The target was ribulose-phosphate 3-epimerase from Bacillota.

Target sequence: MKPNLVPSLLSADFSNLNGELQALQRAEISHLHLDVMDGQFVPNISFGPGLIAGLRPHTALFFDCHLMVKEPGHLYSAFADAGCQLLTIHQEAVTHLHREISQIRTLGLRAGVALNPATSLSTLDYVLEDLDLVLVMSVNPGYGGQSFIPSALDKIAALRKKLDARNPKCIIEVDGGIKEENVQAVLDAGANWIVAGSAVFAPGETEKRARSFREKLDAYVEKAKRCE

Starting nanobody, numbered sequentially along the chain: ELQLVESGGGLVQAGGSLTVSCAASGRTSDIYEMGWSRQAPGKERELVAVIILLDRKWYADTVKGRFTISRDNAKNTLYLQMNSLKPEDTAMYYCAAETEETLAFDYWGQGTQVTVSG

Modelled complex:
């Protein structure tokens, strides 16, 4: 599976979101990560279906929606109607994970599950074949600018092994503290989608940074192939 | 190789109707999601309608209630039925497809021109 850069809208200039989306498109970015925060599951509030619906017609980007929301089930239809194509919920944010995954898929959306840094992969053991994506948090969720948590590399590698055996089409997404300088280690561990915020979004530089980071992912060579 | 070819554009009077089509060929079994975008002269490209898995549909507010997206999987053809056309609907209409491999609109047609007069 080819590596993919998924810029996090949370780090964009909210006074000029259309300009930021156009910069991403000029850099040939194809995916957008939408960090939705409710102030309950995490200590910040970000944005909701209204903002996302306003963005939808301005871009062909794939909307990768990350719900940092406690018990989000009543909102799935609103995010689907806003134009999201994938909904990721936190394992720690729901009582009935299997039911929540089924509800998302019944709406015709792809379903993902996110794990906080301390949450074990074993919590996914009985839903792993039902998932389109697993998001491994490499920082604690709720705000940007945090440093990458090194123990995430072992979790990514263990998850890659489980998915290759049981659901090889499932995407491993990683979010938190990823820059061009450390991304190769994350990809070598088995990640597919790389979420980046401030490494991509910067005043006057978003297109240049997005292009540079995307080109680095495009040039990635699997570790086994480099040893030849 | 997945290829997309639009057709059905033309000149139409305000208040009229037109259907544009997009024929997909090549690796069509890989198609996950399809949509229509448009670009008016001097404006940015705008996403108009999308059809996703289980035929769930999304429409831009500017066309909701007037446009209908559909697809015929047996013919690998996407349609956009445009009713109650307005001069501001004048644009080049592009078909786009997302494949299972990339989950991105990486495949685009060359476009078909729709011109609404009056």
């Amino acid at each position: 599976m080819k590596p993919n850069l998924v810029p996090s809208l949370l780090s964009a200039d909210f006074s000029n979101l259309n300009g930021e989306l156009q910069a991403l498109q000029r850099a040939e970015i194809s995916h957008l990560h939408l960090d939705v925060m409710d102030g309950q599951f995490v200590p910040n509030i970000s944005f909701g279906p209204g903002l996302i619906a306003g963005l939808r017609p301005h871009t062909a980007l794939f909307f990768d929606c990350h719900l940092m929301v406690k018990e989000p089930g009543h909102l799935y239809s609103a995010f689907a109607d806003a134009g999201c194509q994938l909904l990721t919920i936190h394992q720690e944010a729901v009582t009935h994970l299997h039911r929540e995954i089924s509800q998302i898929r019944t709406l015709g959306l792809r379903a993902g599950v996110a794990l906080n840094p301390a949450t074990s992969l074993s919590t996914l053991d009985y839903v792993l074949e039902d998932l389109d994506l697993v998001l491994v948090m490499s920082v604690n969720p709720g705000y940007g600018g945090q440093s990458f948590i090194p123990s995430a590399l072992d979790k990514i590698a263990a998850l890659r092994k489980k998915l290759d055996a049981r659901n090889p089409k499932c995407i491993i997404e990683v979010d938190g503290g990823i820059k061009e300088e450390n991304v190769q280690a994350v990809l070598d561990a088995g990640a597919n989608w790389i979420v980046a915020g401030s490494a991509v979004f910067a005043p006057g530089e978003t297109e240049k940074r997005a292009r540079s980071f995307r080109e680095k992912l495009d040039a990635y060579v699997e570790k086994a192939k480099r040893c030849e | 190789e997945l290829q997309l070819v639009e057709s059905g554009g033309g000149l139409v009077q305000a208040g009229g109707s037109l259907t544009v089509s997009c024929a997909a060929s090549g690796r069509t079994s890989d198609i996950y999601e399809m949509g229509w975008s448009r670009q008016a002269p001097g404006k940015e490209r705008e996403l108009v309608a999308v059809i996703i898995l289980l035929d769930r549909k999304w429409y831009a507010d500017t066309v909701k209630g007037r446009f209908t997206i559909s697809r015929d999987n047996a013919k690998n053809t996407l349609y956009l039925q445009m009713n109650s056309l307005k001069p501001e609907d004048t644009a080049m209409y592009y078909c786009a497809a997302e494949t299972e491999e990339t989950l991105a609109f990486d495949y685009w047609g060359q476009g078909t021109q729709v011109t609404v007069s009056g």

All structures and binding effects described here were computed, not measured.

## Mutant 1: E100D

The mutation shortened binder E100, a CDR3 residue that formed a salt bridge with target K169. Against the target, E100D showed a predicted loss in affinity and was dropped. It gave no reliable model of the complex, but since the charge was unchanged, I suspect aspartate lacked the reach.

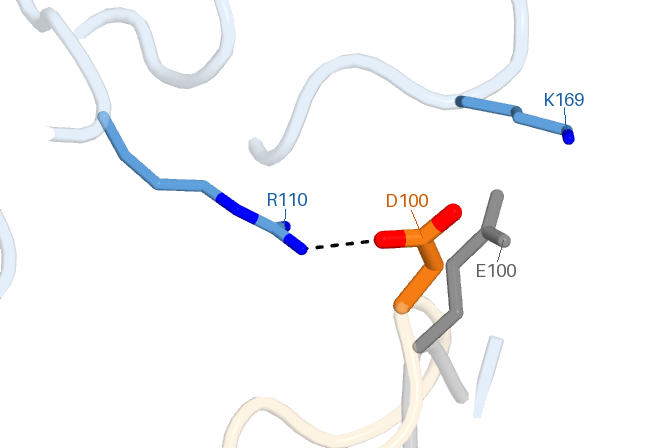
E100D beside target R110 and K169, with the old side chain in gray, the new one in orange and target residues in blue. Here and below, any dashes link polar atoms that lie close in one sampled model; only those that persist from model to model count as bonds in the text.

## Mutant 2: W58N and E100Y

Binder W58, in CDR2, lay against target R56, P57 and G83, while E100 paired with target K169. If I had to sum up the prediction for W58N with E100Y, it would be much worse. No convincing complex emerged, and the starting design stayed. Losing either a broad ring or a charge could have hurt, and this mutant could not separate the two.

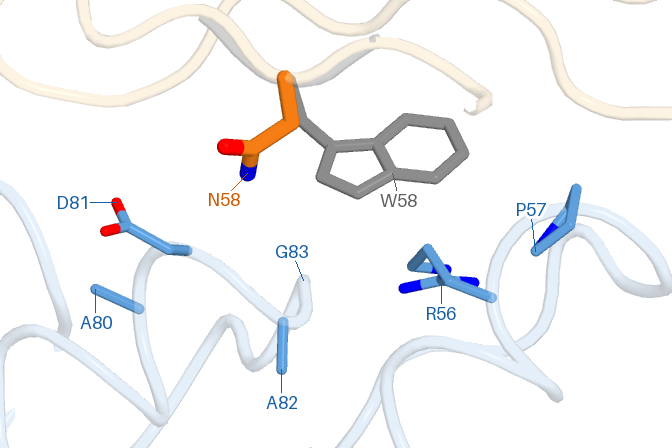
W58N, overlaid on the earlier design's pose, with target R56, P57, A80, D81, A82 and G83.

## Mutant 3: L53Q

Binder L53, in CDR2, only grazed target G108. The complex bearing L53Q was predicted to be far tighter than the starting one, making this the best design so far. Glutamine made the same marginal contact, so the contacts did not explain the gain. A polar side chain may simply have suited this lightly engaged spot better.

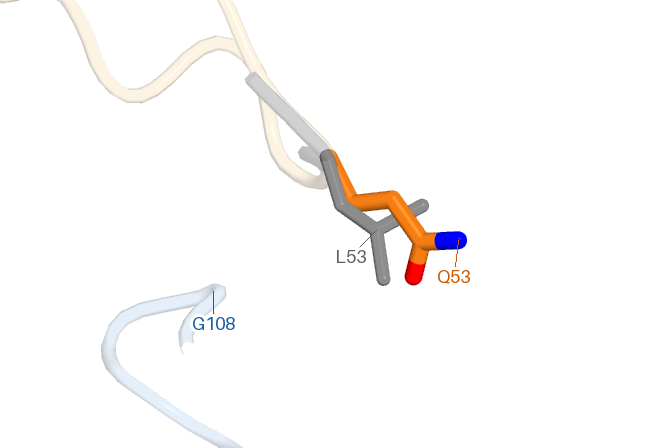
L53Q next to target G108.

## Mutant 4: E33A

Binder E33, in CDR1, rested against target Q85 and hydrogen-bonded to it. Built from the best design so far, the E33A mutant was the stronger binder in the prediction, and it was kept.

Alanine made no lasting contact with the target. Elsewhere, binder L103 picked up target I171, and binder F105 left target A60. Burying a carboxylate means stripping away its water, and the bond to Q85 may not have repaid that cost.

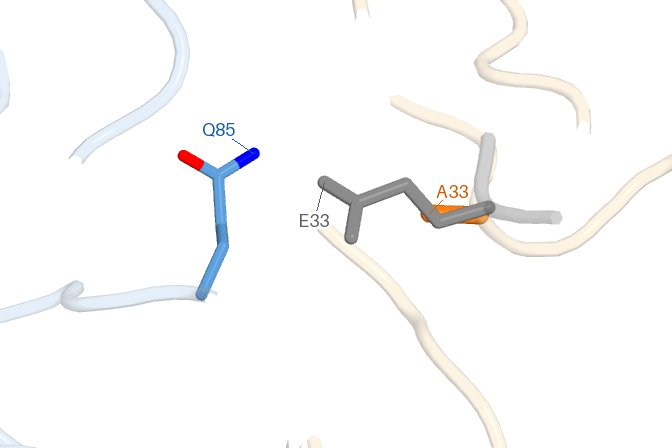
E33A next to target Q85.

## Mutant 5: Q53E

Binder Q53, which just brushed target G108, became the similarly shaped but charged glutamate. Predicted affinity for Q53E was lower than for the best design so far, so glutamine stayed. E53 still hardly reached G108, while binder W58 gained contact with target G83 and binder F105 with target A60. Those additions did not explain a loss, but the new charge had no partner in this setting, which may have been the cost.

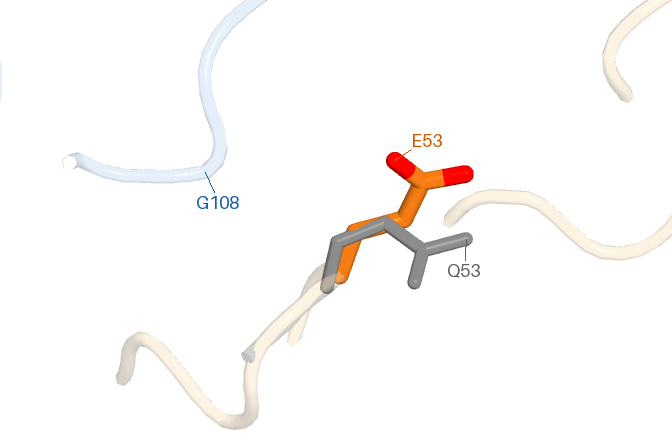
Q53E beside target G108.

## Mutant 6: I52F

Binder I52, in CDR2, made only glancing contact with target G108 and L109. Relative to the best design so far, I52F made the nanobody a better predicted binder, and it was carried forward.

The ring settled against target Q85. Binder F105 regained target A60, while binder Y32 lost a hydrogen bond to the backbone of target G108. My reading was that a nonpolar side chain without isoleucine's branch near the backbone fitted better against these target loops.

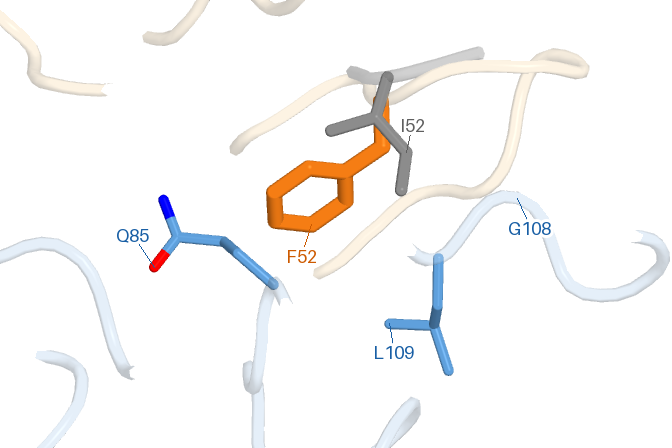
I52F among target Q85, G108 and L109.

## Mutant 7: Y32W and E98T

Binder Y32, in CDR1, leaned on target R110, and binder E98, in CDR3, lay against target F62 while hydrogen-bonding to target Q85. Together, Y32W and E98T brought a large loss in computed affinity, and neither was kept. The mutant could not be placed on the target with confidence. Tryptophan may have crowded R110, or threonine may have fallen short of Q85, but I could not assign the blame.

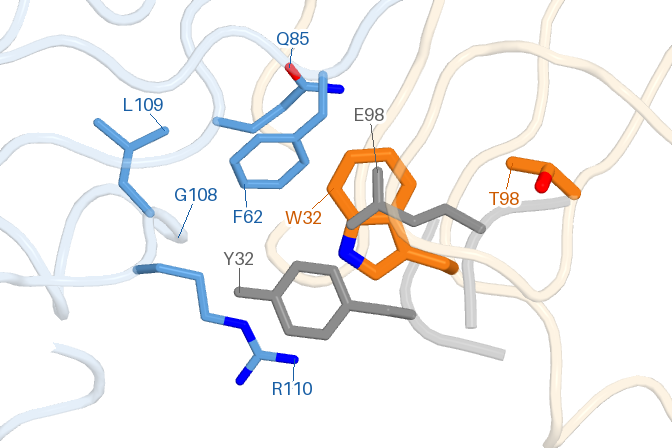
Y32W and E98T with target F62, Q85, G108, L109 and R110.

## Mutant 8: E98M

Here binder E98 alone was changed, from the same seat against target F62 and Q85. In a word, the prediction for E98M was worse, so glutamate stayed. Methionine preserved the packing against F62 but lost the hydrogen bond to Q85, and a new salt bridge between binder E100 and target R110 did not compensate. Packing alone seemed insufficient at this position.

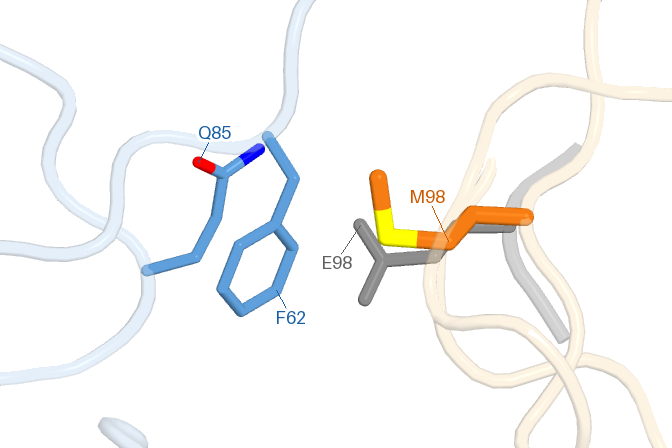
E98M beside target F62 and Q85.

## Mutant 9: W58D

Aspartate replaced binder W58, whose ring covered target R56, P57 and G83. The complex bearing W58D was expected to be far looser than that of the best design so far, and the mutation was discarded. There was no trustworthy pose to inspect. An acid near target R56 might have looked attractive, but this patch probably needed a broad surface against the proline ring and the arginine's aliphatic stem.

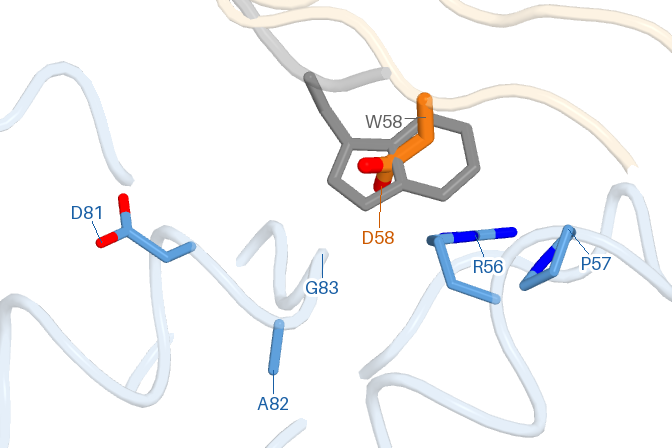
W58D with target R56, P57, D81, A82 and G83.

## Mutant 10: Y32I and Q53E

Binder Y32 rested on target R110, and binder Q53 by now sat against target G108. The mutant carrying Y32I and Q53E was modelled as the stronger binder and became the best design so far.

I32 scarcely touched R110, whereas E53 kept the G108 contact and formed a salt bridge with R110. Binder F52 also reached target G83. Q53E alone had been unfavorable, so perhaps removing the tyrosine gave glutamate access to a partner. However, I52F had also arrived in between, and Y32I was not tested alone, so neither mutation could take sole credit.

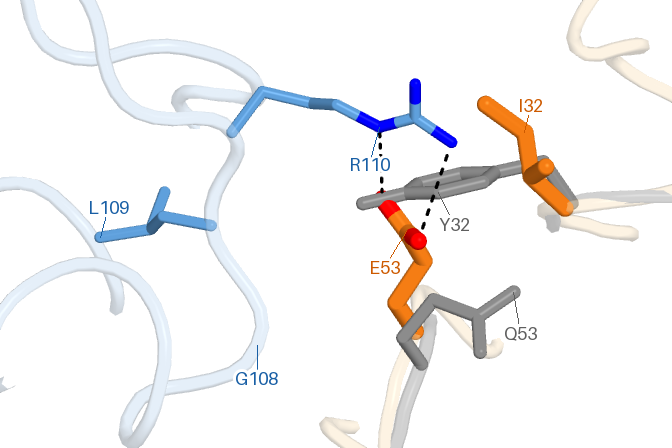
Q53E and Y32I with target G108, L109 and R110.

## Mutant 11: E98Y

Binder E98 still touched target F62 and hydrogen-bonded to target Q85. With E98Y, computed affinity fell below that of the best design so far, and the mutation was left behind.

Tyrosine kept a hydrogen bond to Q85 but lost the F62 packing. Binder E53 shifted its packing from target G108 to R110, and binder L54 lost target T106. Taken with E98M, this suggested that glutamate was favored because it supplied both the packing and the hydrogen bond.

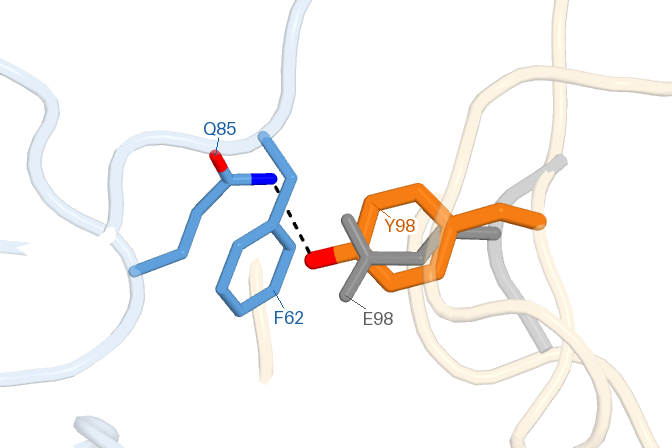
E98Y beside target F62 and Q85.

## Mutant 12: F52E

The ring of binder F52 lay over target G83 and Q85. Relative to the best design so far, F52E made the nanobody a much poorer binder by prediction, so phenylalanine stayed. No dependable bound structure resulted. The likeliest cause was the exchange of nonpolar surface for a charge in a place that offered it little compensation.

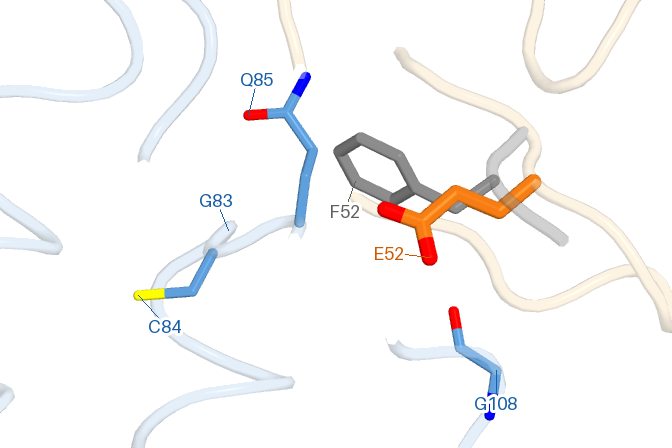
F52E, overlaid on the earlier design's pose, with target G83, C84, Q85 and G108.

## Mutant 13: F52L

Binder F52, on target G83 and Q85, was next changed to leucine. F52L showed essentially no change in predicted affinity and was not adopted.

Leucine only skimmed target C84, Q85, G108 and L109. Binder R56 gave up its hydrogen bonds to the backbones of target A80 and C84 and its contact with target L109, gaining a salt bridge to target D81 and packing against target L107. Binder W58 picked up target G83. An aromatic ring thus seemed dispensable, perhaps because the neighbors could adjust around another nonpolar residue.

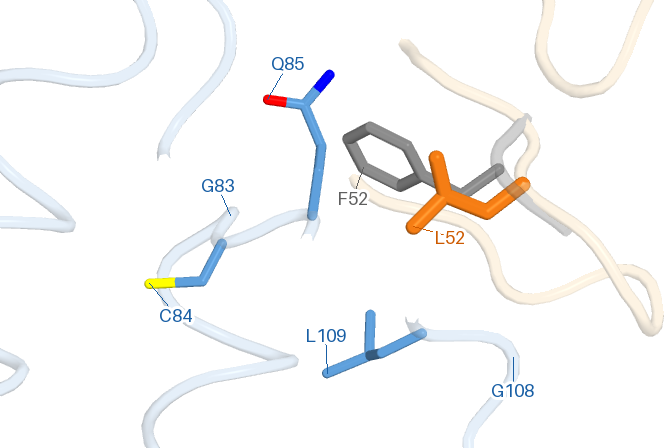
F52L among target G83, C84, Q85, G108 and L109.

## Mutant 14: R56L

Binder R56, in CDR2, hydrogen-bonded to the backbones of target A80, C84 and L107 and lay against target A80 and L109. Put briefly, the prediction for R56L was far worse, and arginine was retained. The mutant had no well-defined position on the target. A guanidinium group can donate to several carbonyls at once and a leucine side chain to none, which probably accounted for the loss.

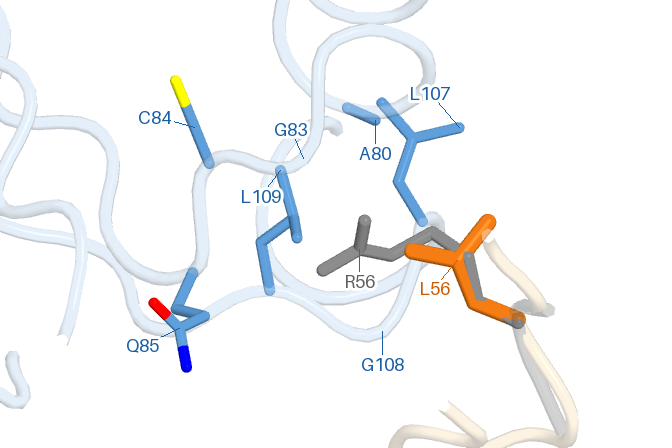
R56L with target A80, G83, C84, Q85, L107, G108 and L109.

## Mutant 15: I32V

Binder I32, in faint contact with target R110, was trimmed by one carbon. The complex bearing I32V was predicted to be about as tight as that of the best design so far, and isoleucine stayed. Valine touched R110 just as lightly, suggesting that the extra carbon contributed little.

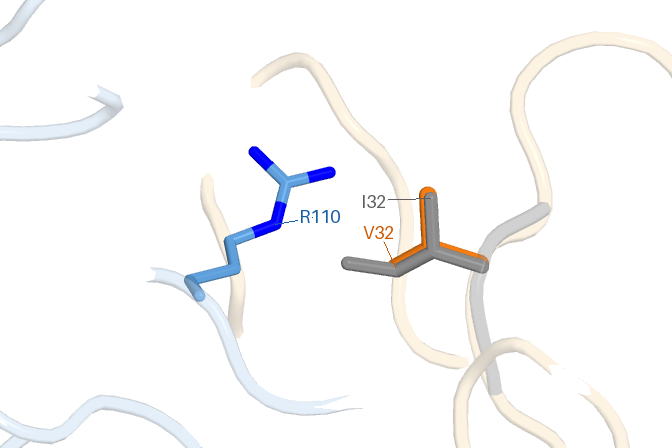
I32V next to target R110.

## The best design and what the target favored

The overall best was mutant 10: ELQLVESGGGLVQAGGSLTVSCAASGRTSDIIAMGWSRQAPGKERELVAVIFELDRKWYADTVKGRFTISRDNAKNTLYLQMNSLKPEDTAMYYCAAETEETLAFDYWGQGTQVTVSG

It differed from the start by Y32I, E33A, I52F and L53E, and was predicted to bind far better, with a confidently modelled interface.

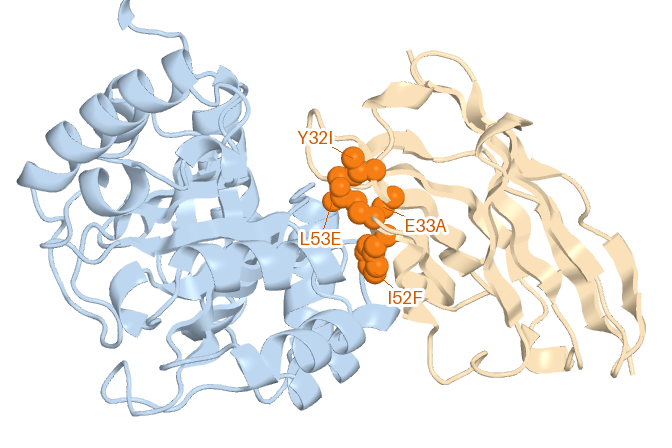
The whole final complex, with the target in pale blue, the binder in pale orange and side chains that differ from the start as orange spheres.

Part of this interface was never varied. In the binder's framework, E44 met target Q22, W108 met target A60, and L47 covered target R56 and P57, with a backbone hydrogen bond to the latter. In the binder's loops, L54 touched target T106 and G108, and F105 touched target A60. Binder T102 and L103 made backbone hydrogen bonds to target H31, with L103 also nestled against target F62, R110 and W193.

Among the binder positions tested, the predictions favored arginine at 56 to bond with the target's backbone, tryptophan at 58 to cover target R56 and P57, and phenylalanine or leucine at 52 near target Q85. They favored glutamate at 98, engaging both target F62 and Q85, and alanine over glutamate at 33. Glutamate at 53 was favored where it could pair with target R110, alongside isoleucine or valine at 32. Glutamate also beat aspartate at 100, although its salt bridge to target K169 was absent from the final model.

The predictions argued against acids at binder positions 52 and 58, a nonpolar replacement for binder R56, an unpartnered charge at 53, and side chains at 98 that kept only one of glutamate's two interactions.